Side-chain swaps in a minibinder against a tail assembly chaperone

The target is a tail assembly chaperone, or possibly one domain of it.

Target sequence: MMNFEGIQDLGGASAQNETQAPEEKVVNLEEQKKKRQPFAYWNVGGRSFRMKLKASGIGRLENKYRQNLMNMIDDIPPLSVMLTIIQEAMSPWEHGIDYQDVQKLYDAWIDEGNSQLELYQKILIPLMVVSGFLPEKTAASLLEEIENA

Starting binder: SLRLRLLAVKIEYVRVDGKDYVVVTQLFRANNGDYYIFTTIIEIDDDGNYYFADSSTKHIPKPQ

Modelled complex:
Amino acid sequence: MMNFEGIQDLGGASAQNETQAPEEKVVNLEEQKKKRQPFAYWNVGGRSFRMKLKASGIGRLENKYRQNLMNMIDDIPPLSVMLTIIQEAMSPWEHGIDYQDVQKLYDAWIDEGNSQLELYQKILIPLMVVSGFLPEKTAASLLEEIENA
Amino acid sequence: SLRLRLLAVKIEYVRVDGKDYVVVTQLFRANNGDYYIFTTIIEIDDDGNYYFADSSTKHIPKPQ
Repeated sequence: MMNFEGIQDLGGASAQNETQAPEEKVVNLEEQKKKRQPFAYWNVGGRSFRMKLKASGIGRLENKYRQNLMNMIDDIPPLSVMLTIIQEAMSPWEHGIDYQDVQKLYDAWIDEGNSQLELYQKILIPLMVVSGFLPEKTAASLLEEIENA
Repeated sequence: SLRLRLLAVKIEYVRVDGKDYVVVTQLFRANNGDYYIFTTIIEIDDDGNYYFADSSTKHIPKPQ
């Protein structure tokens, strides 16, 4: 009881229904224009690296791992997979960046007091969301998993 | 080692005090039977770029 209220209160849970959408104020065209080119960033080693997975990068990842990207991130991936995804996401703006370069950035990330789990939460999750790769799983799916346990 | 299987994801877009956020809530089941809830808060700036803002992890042990 108490656990779900704390989490769901962040989003104003009872107001997330589609029935409230017609009352939304849709007059901010300037904000909508700004949101058409969203990116995520990795701040590490005193630099800021722009990231987004483009279709070509997604294709290379899926060919390399012989599975779709959604399956690759269902679990928390191993470090090597996370860094390969980040490399692909950075490459349109960091020309010539190779995997060893990204490993050096990860070492800097650790030296700056961060962890591998924080790479997942702070870097990979925003990257996946901005790139359109974290589709919502429904509450019905959750109930089925609990009942099957 | 601890392996986590993702059971559910909720993604909520919210506006608080004029700023836009994405709240990502993930429910995992660990291979030892425990549950974990990851919450990730992402700020969307005025240019539409996504930045990590905050996170939390809640560990729910299995009953003994």

All structures and binding effects described here were computed, and none was measured.

The starting binder was the first reference, meaning the best design so far, on which swaps were made. A8Y replaced a binder alanine that grazed the target's Lys137 and Leu142. Predicted binding was about the same, so the reference stayed. The tyrosine rested against Leu142 and the pose shifted, with no evident net benefit.

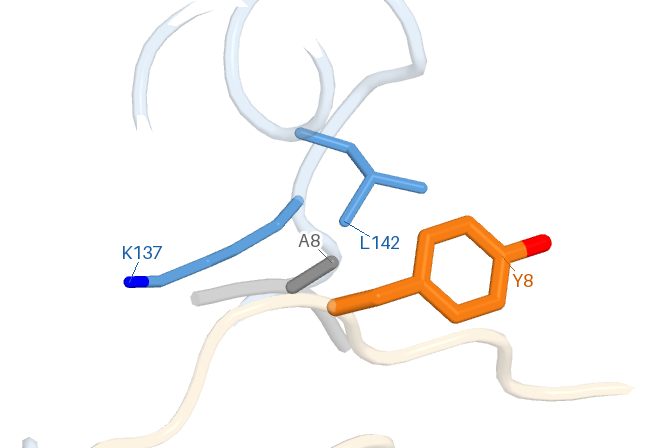
A8Y near target Lys137 and Leu142, with the old side chain gray, the new one orange and target residues blue. Dashes in these pictures mark polar contacts in a single prediction; some don't hold up in repeat predictions, and the text doesn't count them.

R15G and I42K came together. The binder's Arg15 had no lasting target contact, while its Ile42 lay against target Pro126 and Val129. Predicted binding was far weaker, and no reliable pose emerged. A charge on that nonpolar patch was probably costly, but glycine could also have loosened the binder's strand.

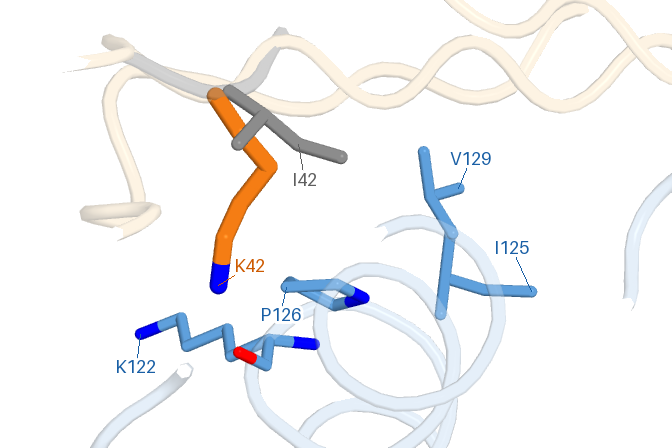
I42K laid onto the reference's pose, with target Lys122, Ile125, Pro126 and Val129.

T39A shortened a binder threonine that had no consistent contact with the target. Predicted binding hardly changed, and the swap was not kept. Alanine made no steady contact either, suggesting that this side chain mattered little.

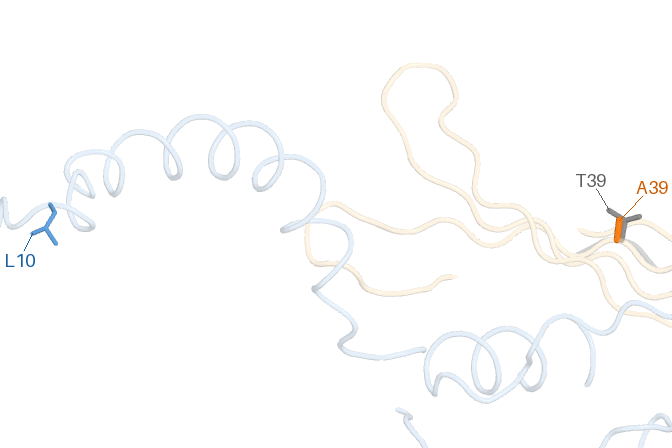
T39A, shown with target Leu10.

R29K exchanged a binder arginine, also without a steady partner, for another positive residue. The design was predicted to bind about as well as the reference, which stood. Lys29 found no partner, and the pose shifted: binder Ile37 reached target Ile146 and binder Asp47 paired with target Arg36, while binder Phe38 left target Gln121. These changes may have cancelled out.

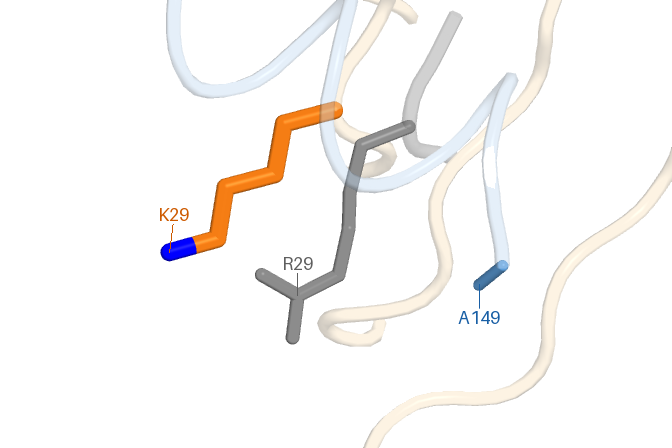
R29K, shown with target Ala149.

S56D put an acid where the binder's serine brushed target Gln121. Predicted binding stayed level, and serine was retained. Aspartate likewise only brushed Gln121, and new contacts from binder Ile37 and Ile60 to target Ile146 brought no apparent gain.

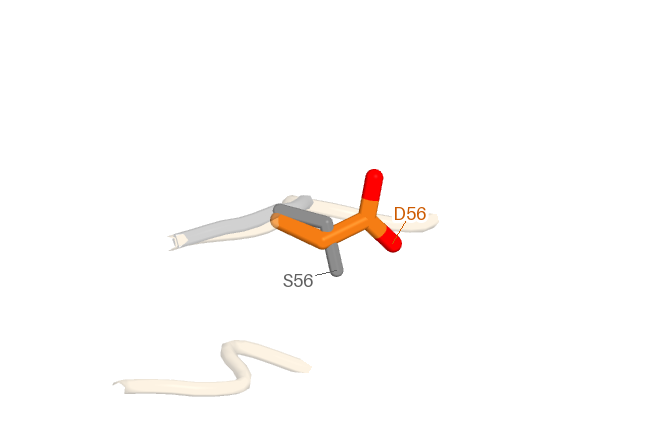
S56D, with the old binder laid onto the new pose.

V9L was paired with F28Y. The binder's Val9 had a backbone hydrogen bond with target Lys137, and its Phe28 sat against target Ile76. The design was predicted to bind more weakly and was dropped. Leu9 kept the bond and reached target Leu134, and Tyr28 still met Ile76, so the contacts did not explain the loss.

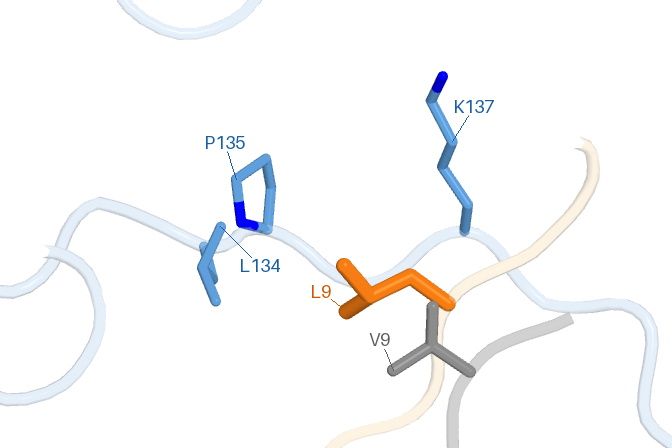
V9L beside target Leu134, Pro135 and Lys137.

The next design combined V9L, L27F and F38Q. Besides Val9's bond to target Lys137, this involved binder Leu27, against target Leu142, and binder Phe38, against target Ile76, Leu117 and Gln121. Predicted binding was weaker, and the complex could not be modelled with confidence. Putting a polar amide in place of a well-packed ring was a plausible cause, though the swaps could not be separated.

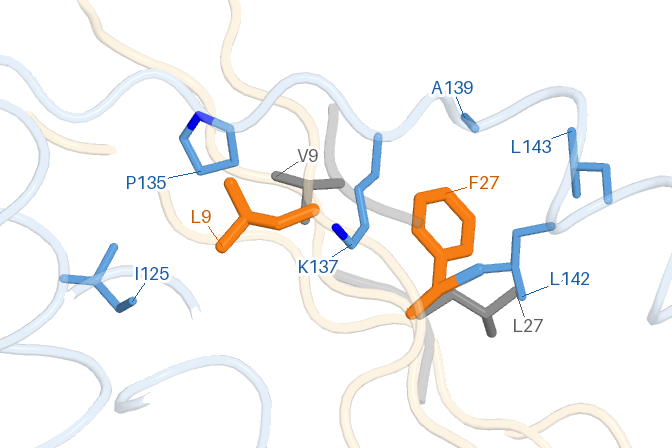
V9L and L27F among target Ile125, Pro135, Lys137, Ala139, Leu142 and Leu143.

T57I replaced a threonine in the binder's fourth strand that lightly touched target Gln121. Predicted binding was stronger, and this became the reference. Ile57 made light contact with target Leu117 as well as Gln121. Isoleucine probably kept threonine's strand-friendly branching while offering the leucine a greasier surface.

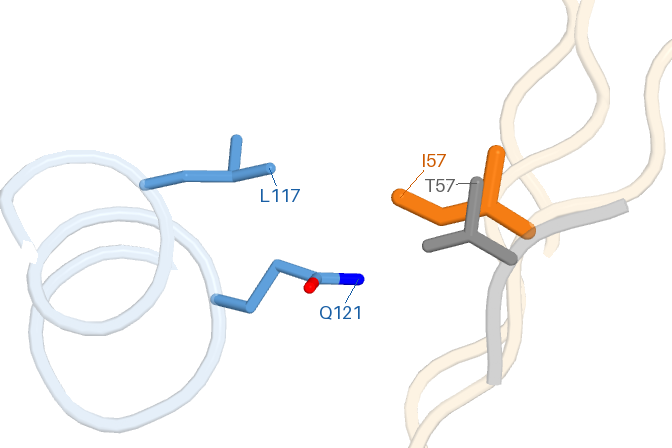
T57I beside target Leu117 and Gln121.

D47E, S55K and K58R were tried together. The binder's Asp47, Ser55 and Lys58 had only glancing contacts, with target Arg36, Gln121 and Glu147 respectively. The design was predicted to bind more tightly, and all three swaps were carried forward. Lys55 lay along target Glu118 and Gln121, Glu47 skimmed target Lys34 and Lys35, and Arg58 had no steady partner. Binder Thr39 (through its backbone) and Thr40 gained hydrogen bonds to Gln121, while binder Phe52 lost touch with it. A long positive side chain near Glu118 seemed a likely contributor, but was not tested alone here.

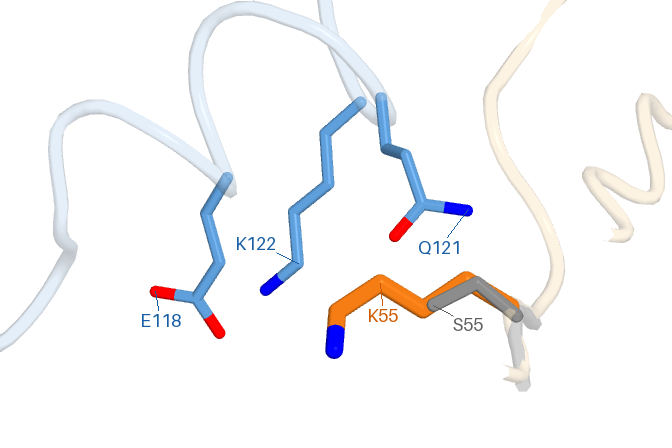
S55K beside target Glu118, Gln121 and Lys122.

V9Y enlarged the binder valine, which now touched target Leu134 besides bonding to the Lys137 backbone. Predicted binding was far weaker, so valine stayed. Tyrosine contacted target Leu134, Pro135 and Lys137 and hydrogen-bonded to the Pro135 backbone, but the backbone pairing with Lys137 disappeared. The pose shifted, and binder Asn49 lost its bond to target Phe39. The ring was probably too bulky to let the backbones meet.

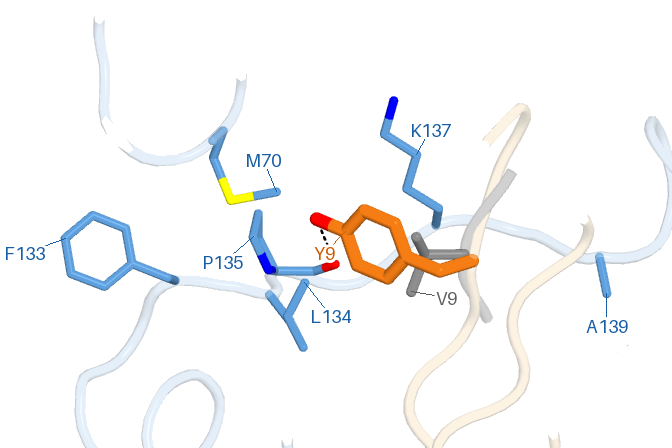
V9Y among target Met70, Phe133, Leu134, Pro135, Lys137 and Ala139.

R5L came with I57L. The binder's Arg5 was at the fringe of target Asp74 and Asp75, and its Ile57 by now rested on target Leu117. The pair was predicted to bind much more weakly and was discarded. Leu5 stayed marginally near the aspartates, while Leu57 had no steady contact. Losing a positive charge near acids, losing the fit against Leu117, or both could have been responsible.

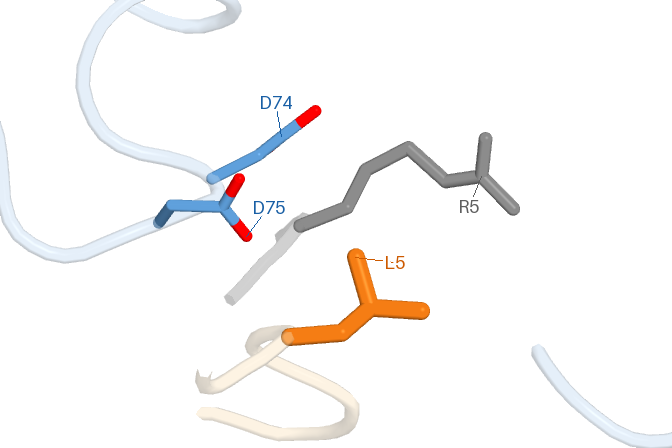
R5L near target Asp74 and Asp75.

Another design carried Q26K, S56E and I57V. The binder's Gln26 hydrogen-bonded to target Tyr120, Ser56 grazed target Gln121, and Ile57 met target Leu117. Predicted binding was much weaker, leaving the reference in place. Lys26 kept the Tyr120 bond and added one to the target's Ile73 backbone, while Glu56 and Val57 only skimmed Gln121. The Leu117 contact was lost again, as was binder Thr40's bond to Gln121. That fitted a preference for isoleucine at 57, although the new charges might also have hurt.

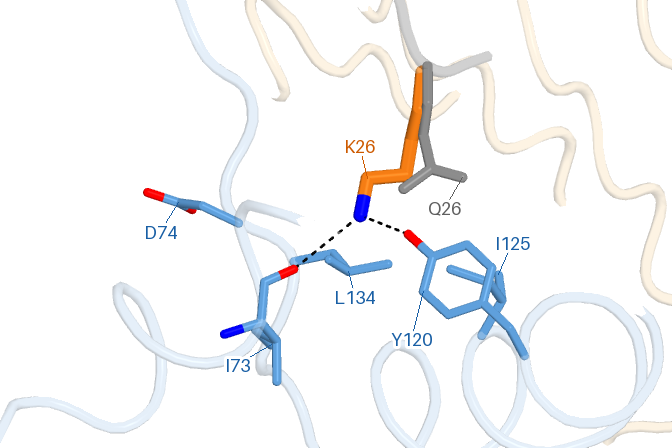
Q26K among target Ile73, Asp74, Tyr120, Ile125 and Leu134.

Y51H changed the binder ring lying against target Tyr41. This design was predicted to bind more tightly and took over as the reference. Histidine kept the Tyr41 contact, and elsewhere binder Leu6 gained a backbone hydrogen bond to target Lys137. The smaller ring may have let the binder settle better, but the local contacts gave no clear reason.

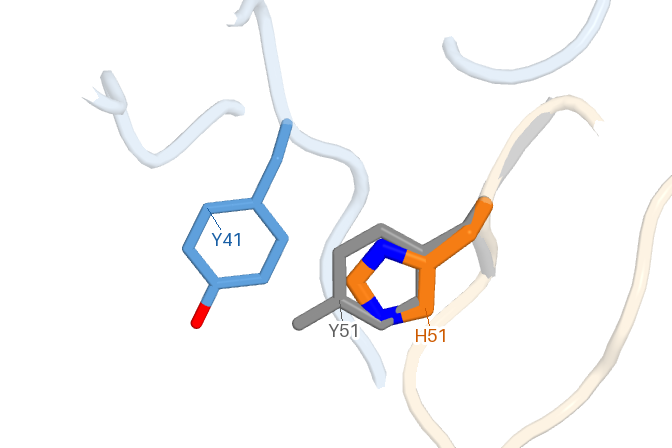
Y51H beside target Tyr41, with the old binder laid onto the new pose.

F28Y was then tried alone, on a binder phenylalanine that touched target Ile76 and Tyr120. Weaker binding was predicted, and phenylalanine stayed. Tyrosine kept both contacts and hydrogen-bonded to Tyr120, and binder Tyr35 reached target Ile146. However, binder Leu6 lost its backbone bonds to target Asp75 and Lys137, and binder Leu7 left target Leu142. Accommodating the hydroxyl may have disturbed the first strand, which could also account for the earlier V9L and F28Y result.

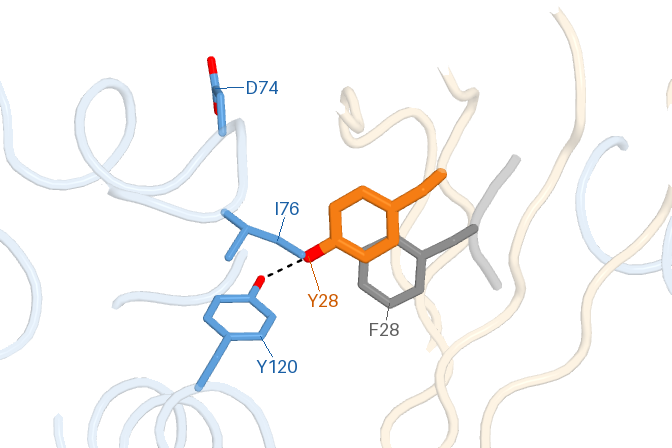
F28Y among target Asp74, Ile76 and Tyr120.

F38V shrank the binder residue that contacted target Ile76, Leu117, Tyr120 and Gln121. Predicted binding was far weaker, and the swap was rejected. Valine reached only Gln121, the pose shifted, and binder Thr39 and Thr40 lost their hydrogen bonds to that glutamine. Together with the design containing F38Q, this suggested that the site needed a large nonpolar ring.

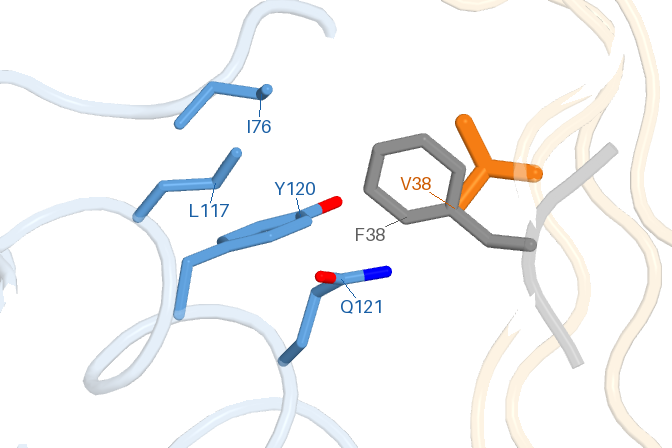
F38V among target Ile76, Leu117, Tyr120 and Gln121.

K55N replaced the binder lysine that ran along target Glu118, Gln121 and Lys122. The result was predicted to bind more weakly, so lysine remained. Asparagine hydrogen-bonded to Gln121 but no longer reached Glu118 or Lys122, and binder Leu6 lost its bond to target Asp75. Like the original serine, it probably lacked the length and charge to engage Glu118.

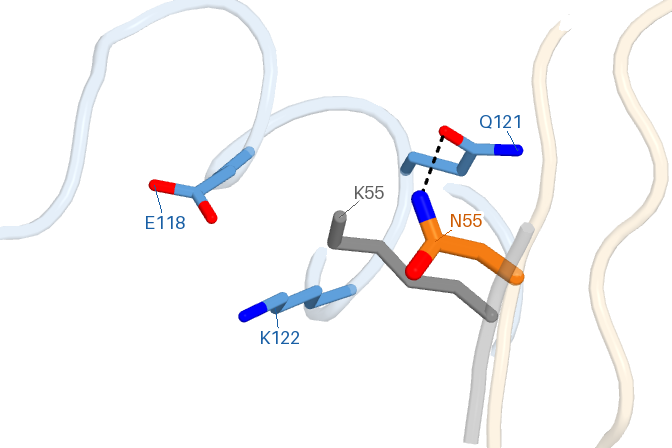
K55N beside target Glu118, Gln121 and Lys122.

L6M was combined with N49D. The binder's Leu6 touched target Asp74, with backbone bonds to Asp75 and Lys137, while its Asn49 bonded to the target's Phe39 backbone and lay against Tyr41. Predicted binding was stronger, making this the new reference. Met6 kept the Asp74 contact and the Lys137 bond, and paired its backbone with Asp74 in place of the Asp75 bond. Asp49 kept asparagine's contacts and added a salt bridge with target Arg36, a hydrogen bond to Tyr41 and packing against Phe39. The charge pairing was a plausible source of the gain, though neither swap was isolated.

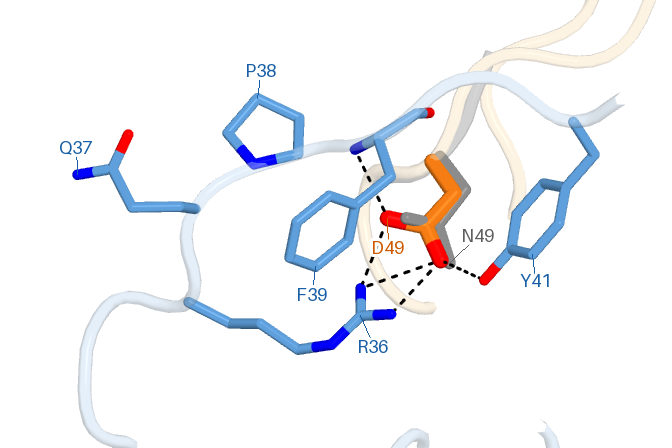
N49D among target Arg36, Gln37, Pro38, Phe39 and Tyr41.

That design was the best overall, with a confidently modelled interface and far stronger predicted binding than the start. It carried L6M, D47E, N49D, Y51H, S55K, T57I and K58R.

Final binder: SLRLRMLAVKIEYVRVDGKDYVVVTQLFRANNGDYYIFTTIIEIDDEGDYHFADKSIRHIPKPQ

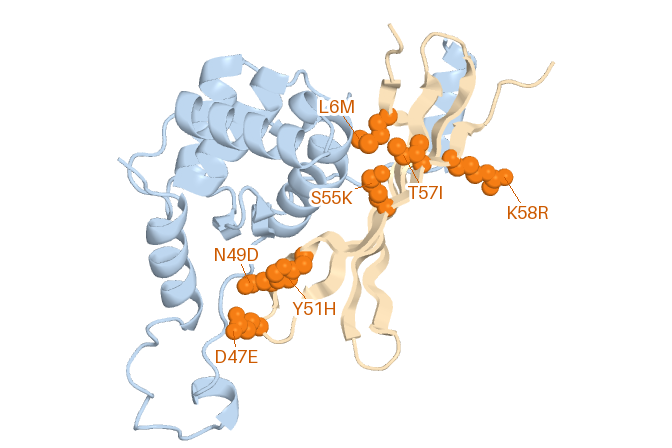
The final complex, with the target pale blue, the binder pale orange and side chains that differ from the start as orange spheres.

For this target, the predictions favor a nonpolar center on the binder: Phe38 against target Ile76, Leu117, Tyr120 and Gln121, Phe28 against Ile76 and Tyr120, and probably Ile42 against Pro126 and Val129. Binder Val24, Leu27 and Tyr50 added packing, and Gln26 and Thr40 supplied hydrogen bonds, but none was varied alone. At the edges, the predictions favor a compact valine at binder position 9, pairing its backbone with target Lys137, histidine at 51 against Tyr41, and isoleucine at 57 near Leu117, although that contact was not steady in every model. They also favor complementary charges, with lysine at 55 for target Glu118 and, less certainly, acids at 47 and 49 for target Arg36.

The predictions argue against a bulky ring at binder position 9, a hydroxyl at 28, a small side chain at 38, a short neutral one at 55 and, tentatively, a charge at 42. Extra hydrogen bonds were no guarantee: V9Y, F28Y and K55N each made one, yet each lost other contacts and was predicted to bind more weakly.